A helical minibinder against V-type ATP synthase subunit F

An arginine on a loop stands out at this site, a long, positively charged side chain beside a surface rich in leucine, isoleucine and valine. It belongs to our target, V-type ATP synthase subunit F from Synergistota.

Here is the target's sequence: MKGFLISDNHDSLVLLRLAGIPGVEVHGPEETAAALEDVLANRPDVGVLVITEKAAAQVPAMVKTLRERGETPLLVEIPDRHGSMRQGDFLTRYIRDAIGVKIE

We start from this 63-residue minibinder: SNEEIAAGLATSIRELSVIIDALIEARKRAKPGDKADILEMIDRLARAKRAVIDELDEVRRRS

Co-folded model of the target and the binder:
């Protein structure tokens, strides 16, 4: 069973990828709905679907339906990040290059 | 700079902790068959958090 992240921000995506958990970045209701539908249709091995609160708020009916099902994937909302280091990619590359090697 | 790297690492540690806490709470509500899979995710994130902590300590030592 695998996890998958749907996130409105890049930083959460980087952190979960560091732990070997794949994900996508989404902005707005159309992208969020498409990502959720794609997971349900094309990723049957996902048992835990992690979604940021902001992304979940974009698709409230879909979230409600998934929770009422009570089946896999289990939907887990996480709080949004309240500030990132910066908008640049240098920390992302640092984490992938330096810390990713240590975990592998 | 080292100061910017250290600040970013510290923020990442806090964010990993928030995510881990959310998964811990989700595990309490999960069906017995799902609890082990959530715990595996928590374990992976905890290992990632430890690696980030170790790197922060190293960066601060070099500063």
């Amino acid at each position: 069973m695998k996890g998958f992240l749907i996130s409105d921000n890049h930083d959460s995506l980087v952190l979960l990828r560091l732990a070997g958990i794949p994900g996508v970045e989404v902005h707005g209701p159309e992208e969020t709905a498409a990502a959720l539908e794609d997971v349900l249709a094309n990723r049957p091995d996902v048992g835990v679907l992690v979604i940021t609160e902001k992304a979940a708020a974009q698709v409230p009916a879909m979230v409600k339906t998934l929770r009422e099902r009570g089946e896999t994937p289990l939907l887990v909302e996480i709080p949004d990040r309240h500030g990132s280091m910066r908008q640049g990619d240098f920390l992302t590359r640092y984490i992938r290059d330096a810390i990713g090697v240590k975990i592998e | 700079s080292n100061e910017e790297i250290a600040a970013g690492l510290a923020t990442s540690i806090r964010e990993l902790s928030v995510i881990i806490d959310a998964l811990i709470e989700a595990r309490k509500r999960a069906k017995p068959g799902d609890k082990a899979d959530i715990l595996e995710m928590i374990d992976r994130l905890a290992r990632a958090k430890r690696a980030v902590i170790d790197e922060l300590d190293e960066v601060r030592r070099r500063s």

The binder's first helix runs past that arginine, Arg81, toward the target's strands. Its second helix crosses target Ala19 and Ile21 and reaches Tyr94 and Ile99. Each step makes substitutions in the working design, the best one so far. Nothing here is measured experimentally; both the structures and the effects on binding are computed.

We begin with A22M/R44L, which is predicted to destabilize the complex. Binder Ala22, on the first helix, only grazes target Val76, Glu77 and Ile78, while Arg44, on the second, rests against target Ala19. The variant cannot be placed reliably, so crowding by methionine is only a guess. We keep the starting design.

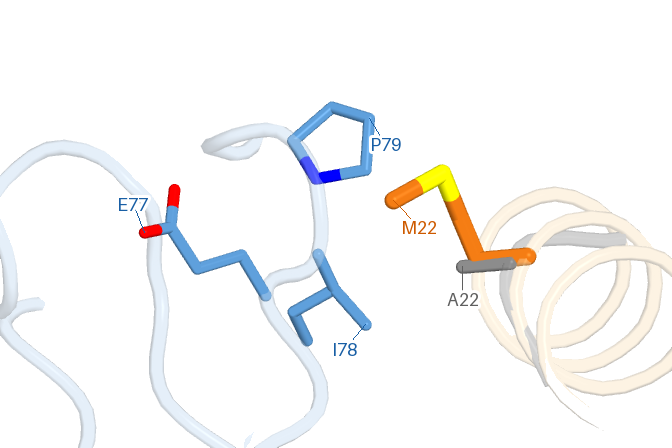
A22M is overlaid on the earlier pose near target Glu77, Ile78 and Pro79, with the old side chain gray, the new one orange and target residues blue. Throughout, dashed lines are the polar contacts of just the one model drawn; the text goes by what most predictions agree on, which may be fewer bonds.

Next comes E15D/I38L, and it is expected to enhance affinity. On the first helix, the shorter aspartate keeps the salt bridge to target Arg81 but gives up target Leu15. On the second, leucine retains isoleucine's contact with target Leu74 and adds Val48. Its shape may suit those hydrophobic strands better, although either substitution could be responsible. Both enter the working design.

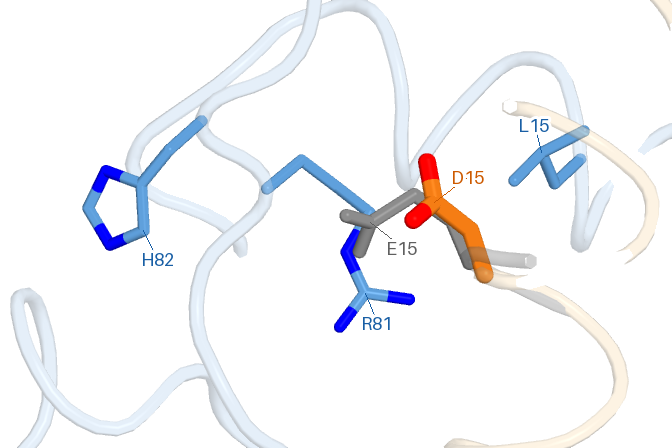
E15D is shown with target Leu15, Arg81 and His82.

With E4W/E55I, we expect a weaker binder. Binder Glu4 has no steady partner, whereas tryptophan reaches target Met85 and Phe90. At binder position 55, isoleucine touches target Ala98 and Ile99 but forfeits glutamate's hydrogen bond to Tyr94 and salt bridge to Lys102. Elsewhere, binder Val59 meets Tyr94 and binder Ala51 leaves Ile103. The new packing apparently fails to repay the losses, and the pair is dropped.

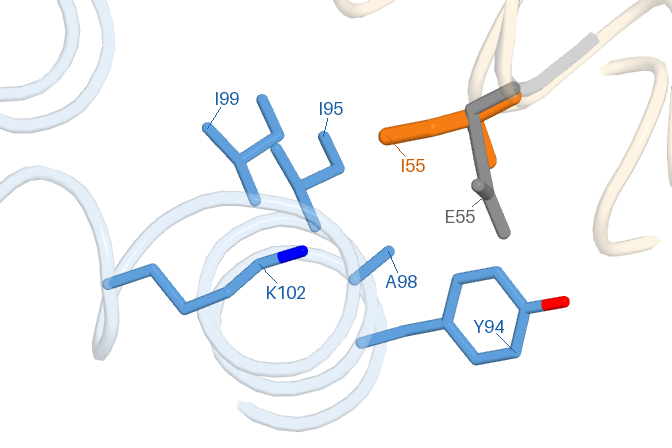
E55I appears among target Tyr94, Ala98, Ile99 and Lys102.

T11Y/R44W is predicted to destabilize the complex severely. Binder Thr11, on the first helix, has no lasting target contact at this stage, and Arg44 lies against target Ala19. Two large rings may be hard to accommodate, but there is no dependable structure to check that against.

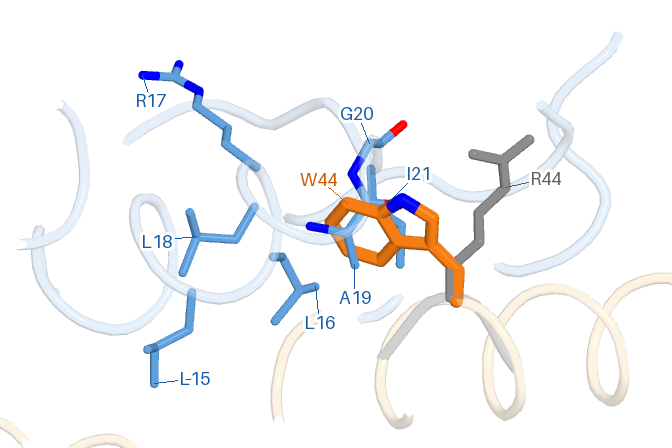
R44W is overlaid on the earlier pose beside target Leu18, Ala19 and Gly20.

D15N/L38F is expected to reduce affinity sharply. Asparagine removes the charge that pairs with target Arg81, and phenylalanine puts a rigid ring where leucine fits against target Val48 and Leu74. The variant's position is uncertain, so we cannot separate the effect of charge from that of bulk.

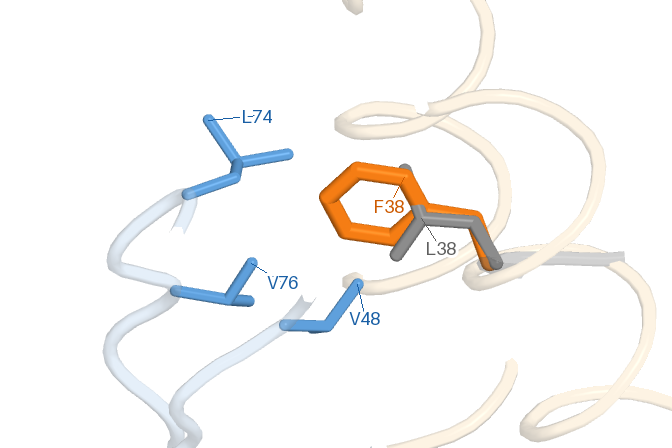
L38F is laid onto the earlier pose near target Val48, Leu74 and Val76.

For A22P/L45E, the prediction is a much weaker binder, with no trustworthy arrangement on the target. Chemistry suggests two reasons. Proline at binder position 22 interrupts the hydrogen bonding of a helix. Glutamate at 45 brings charge to where leucine, on the second helix, nestles among target Leu16, Ala19 and Ile21.

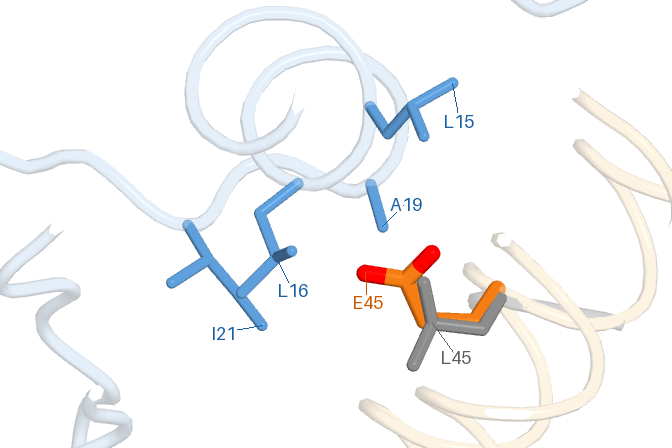
L45E is shown with target Leu16, Ala19 and Ile21.

Now consider E4R/R44Y, which is predicted to destabilize the complex greatly. One substitution reverses a charge near the binder's amino terminus, so far without a steady partner. The other puts an aromatic ring in place of the flexible arginine beside target Ala19. New contacts cannot be assigned, though position 44 is becoming a recurring suspect.

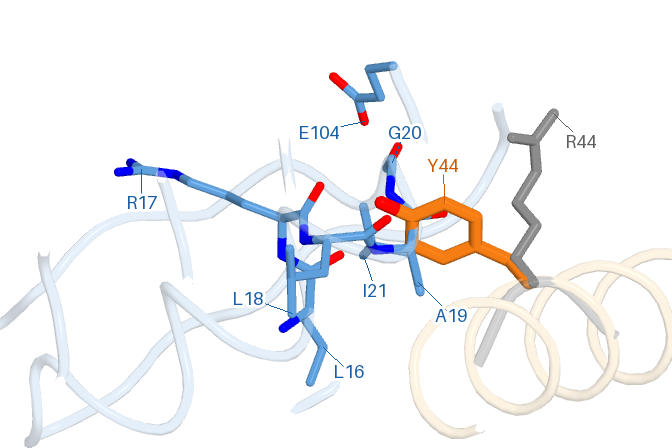
R44Y is superimposed on the earlier pose near target Leu18, Ala19 and Glu104.

E40D/A51G is expected to reduce affinity. Both substitutions shorten side chains on the second helix. Aspartate loses glutamate's faint touch on target Met1, and glycine trades alanine's packing against target Ile103 for a glancing contact with Ile99. Glycine also tends to loosen helices, which may add to the cost.

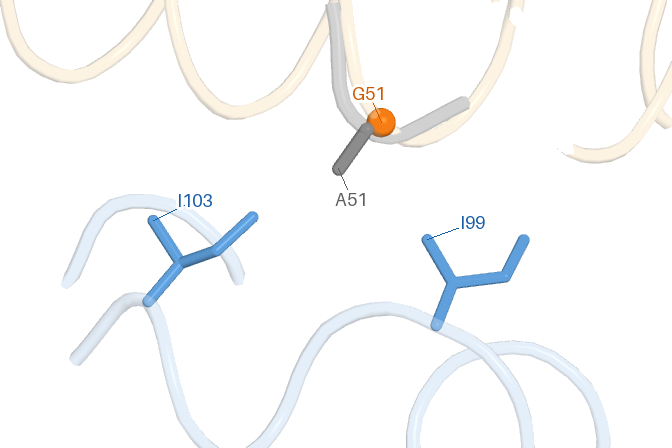
A51G appears beside target Ile99 and Ile103.

From D15Q/R44W we expect a far weaker binder. Glutamine cannot form aspartate's salt bridge with target Arg81, and tryptophan again replaces the arginine at target Ala19. No convincing complex emerges, and this pair alone cannot tell us which substitution does the damage.

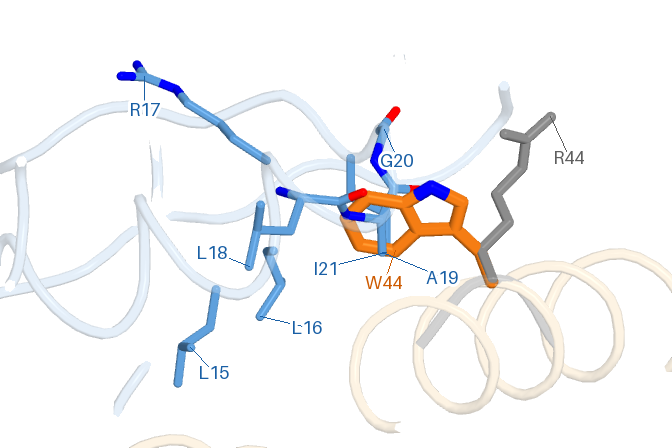
R44W is overlaid on the earlier pose along the target stretch from Leu15 to Ile21.

L38K/E55K is predicted to destabilize the complex strongly. The variant has no reliable placement, so we reason from the old contacts. Lysine at binder position 38 would face the hydrophobic target residues Val48 and Leu74, while lysine at 55 could turn attraction to target Lys102 into repulsion. The working design still carries only E15D/I38L.

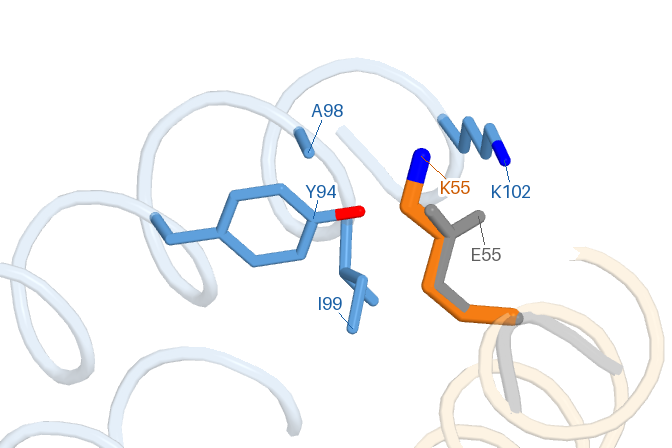
E55K is laid onto the earlier pose near target Tyr94, Ile99 and Lys102.

A26I/E55L is expected to enhance affinity greatly. Late in the first helix, alanine's contact with target Val76 gives way to isoleucine's with Leu74. Binder Leu55 gives up glutamate's polar bonds and lies against target Tyr94, Ala98 and Ile99, a plausible home for a nonpolar side chain. Unlike the isoleucine tried there earlier, it reaches Tyr94.

The whole binder also shifts. Its Leu9 meets target Leu91, its Ile19 meets Val50, and its Ser12 hydrogen-bonds to Arg81. Meanwhile, binder Leu23 leaves Val76, Lys31 releases the backbone of target Gly70, and Asp15 keeps only its salt bridge to Arg81. The gain may reflect this resettling as much as either side chain. We carry both substitutions forward.

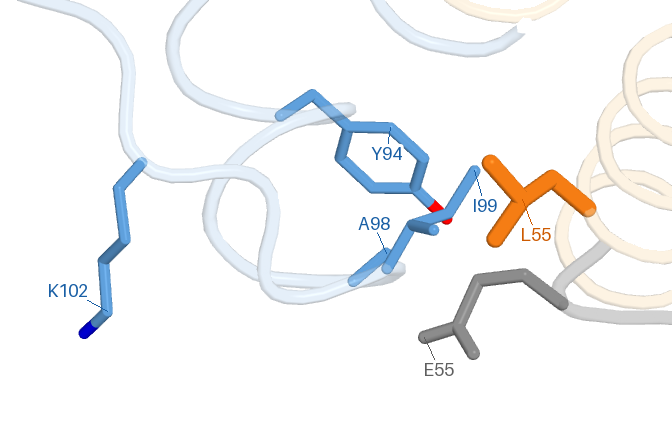
E55L is shown with target Tyr94, Ala98, Ile99 and Lys102.

Then L38W/L55W is expected to give a much weaker binder. In the shifted working design, Leu38 rests on target Met1, and Leu55 on the helix bearing target Ile99. Tryptophan may be too bulky for one or both places, though the variant cannot be positioned well enough to tell.

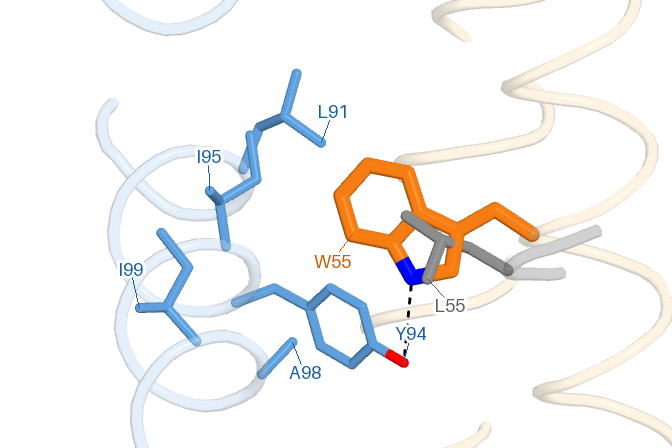
L55W appears with target Leu91, Tyr94, Ile95, Ala98 and Ile99.

D15K/A22S is predicted to destabilize the complex substantially. Lysine loses the salt bridge to target Arg81, instead hydrogen-bonding to target Ser12 and touching Leu15, Ile78 and Pro79. Serine keeps alanine's contact with target Val76. Binder Met41 gains target Gly3, but binder Ser12 loses its bond to Arg81 and Leu55 leaves Tyr94. A positive charge beside the target's arginine is a likely liability.

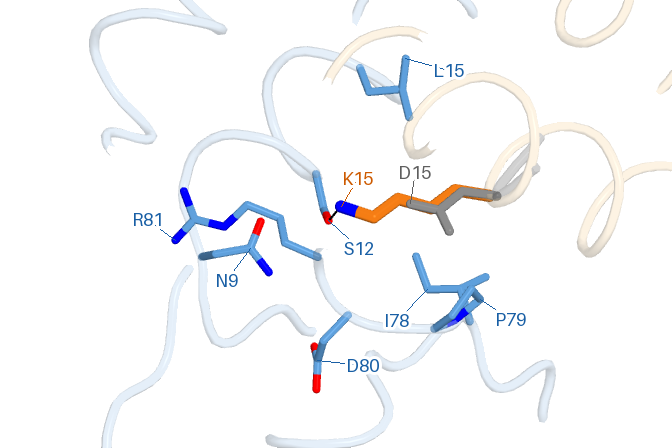
D15K is shown among target Ser12, Leu15, Ile78, Pro79 and Arg81.

With D34A/L45K, affinity is expected to fall steeply. Alanine trims a second-helix side chain that leans on target Met1, and lysine replaces the leucine covering target Ala19 and Ile21. The new contacts are unresolved, but both charges tried at binder position 45 accompany large losses, suggesting that this patch prefers a hydrocarbon.

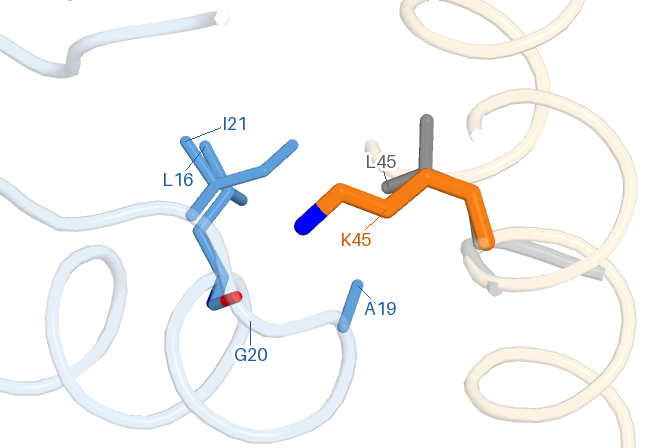
L45K is overlaid on the earlier pose near target Leu16, Ala19 and Ile21.

T11V/D15Q is predicted to stabilize the complex. Valine lies against target Arg81, as threonine does by now. Glutamine exchanges the salt bridge for hydrogen bonds to target Ser12, Arg81 and the backbone of Pro79, and packs against Ile78 and Pro79. Binder Gly8 adds a backbone hydrogen bond to Arg81 and Val18 reaches Ile78, while binder Ala48 leaves target Leu18.

A long neutral amide, able to donate and accept hydrogen bonds, seems to suit this loop. Its earlier poor showing came with R44W and before the binder shifted. Both substitutions join the working design.

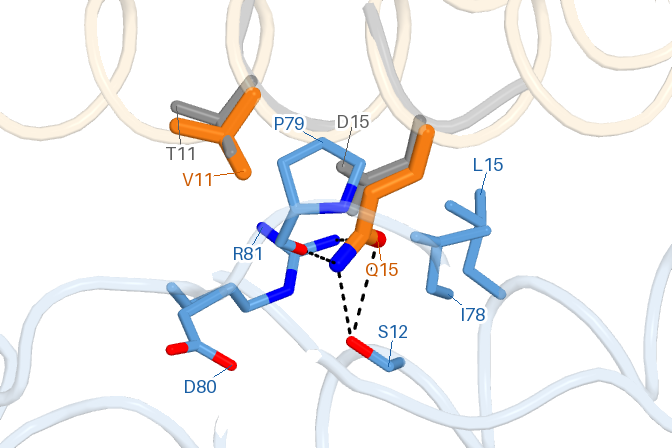
D15Q and T11V appear with target Ser12, Ile78, Pro79 and Arg81.

L9W/R44W is expected to reduce affinity greatly. On the first helix, Trp9 keeps target Leu91 but swaps Ile95 for Met85. Binder Trp44 abandons target Ala19 for Ile99 and Lys102. Target Phe90 passes from binder Ile5 to Leu55, binder Ser12 loses target Leu15, and Gln15 loses its bond to Arg81. The rings appear to disturb the wider interface, and neither is kept.

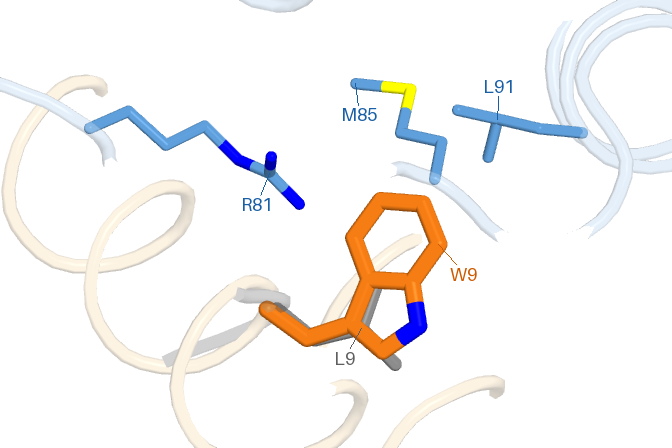
L9W is shown near target Arg81, Met85 and Leu91, with the old binder laid onto the new pose.

I19L/A51M is expected to make a stronger binder. On the first helix, leucine keeps target Leu16 and Val50 and exchanges Ile78 for Val76. Methionine, like alanine before it, only brushes target Ile99, and binder Leu55 loses Tyr94 and Ala98. These contacts do not clearly explain the gain. Both substitutions are retained.

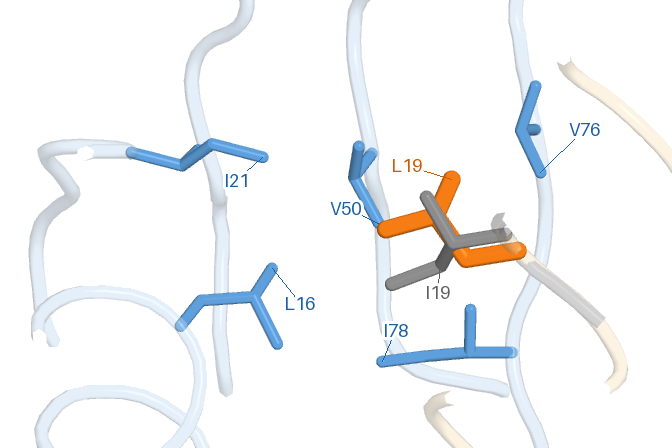
I19L appears among target Leu16, Val50, Val76 and Ile78.

That gives us the best design overall, T11V/E15Q/I19L/A26I/I38L/A51M/E55L relative to the start. Its interface is modelled with confidence, and it is expected to be a far stronger binder than the original.

Its sequence is: SNEEIAAGLAVSIRQLSVLIDALIEIRKRAKPGDKADLLEMIDRLARAKRMVIDLLDEVRRRS

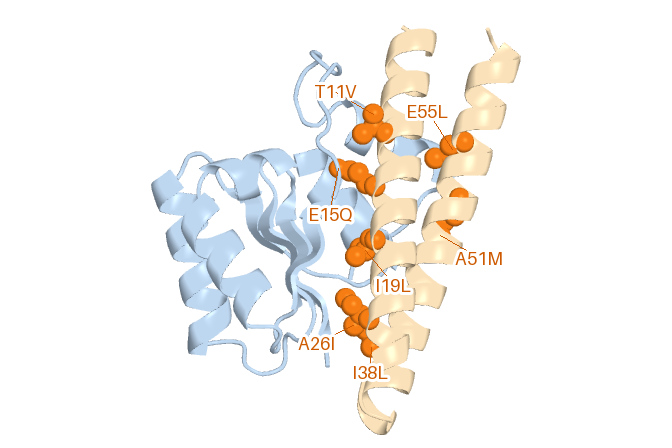
The whole final complex shows the target in pale blue and the binder in pale orange, with side chains that differ from the start as orange spheres.

So what does this target want? Because substitutions come in pairs, lessons about single positions remain inferences. Around target Arg81, the predictions favor hydrogen bonding from binder Gln15, Ser12 and the Gly8 backbone, with Val11 alongside. Across the hydrophobic surface they favor aliphatic side chains: binder Leu19 and Ile26 on the strands, Leu38 by target Met1, Leu45 over Ala19 and Ile21, Leu9 against Leu91 and Ile95, and Leu55 against Ile99.

The predictions also favor keeping binder Ala22 and Arg44, since every variant replacing either fares worse. They argue against lysine at binder positions 15, 38 and 55, either charge at 45, aromatic bulk at 9, 38, 44 and 55, and new proline or glycine within the helices. The favored binder offers neutral hydrogen-bonding groups to the arginine loop and leucine-sized side chains to the nonpolar surface beside it.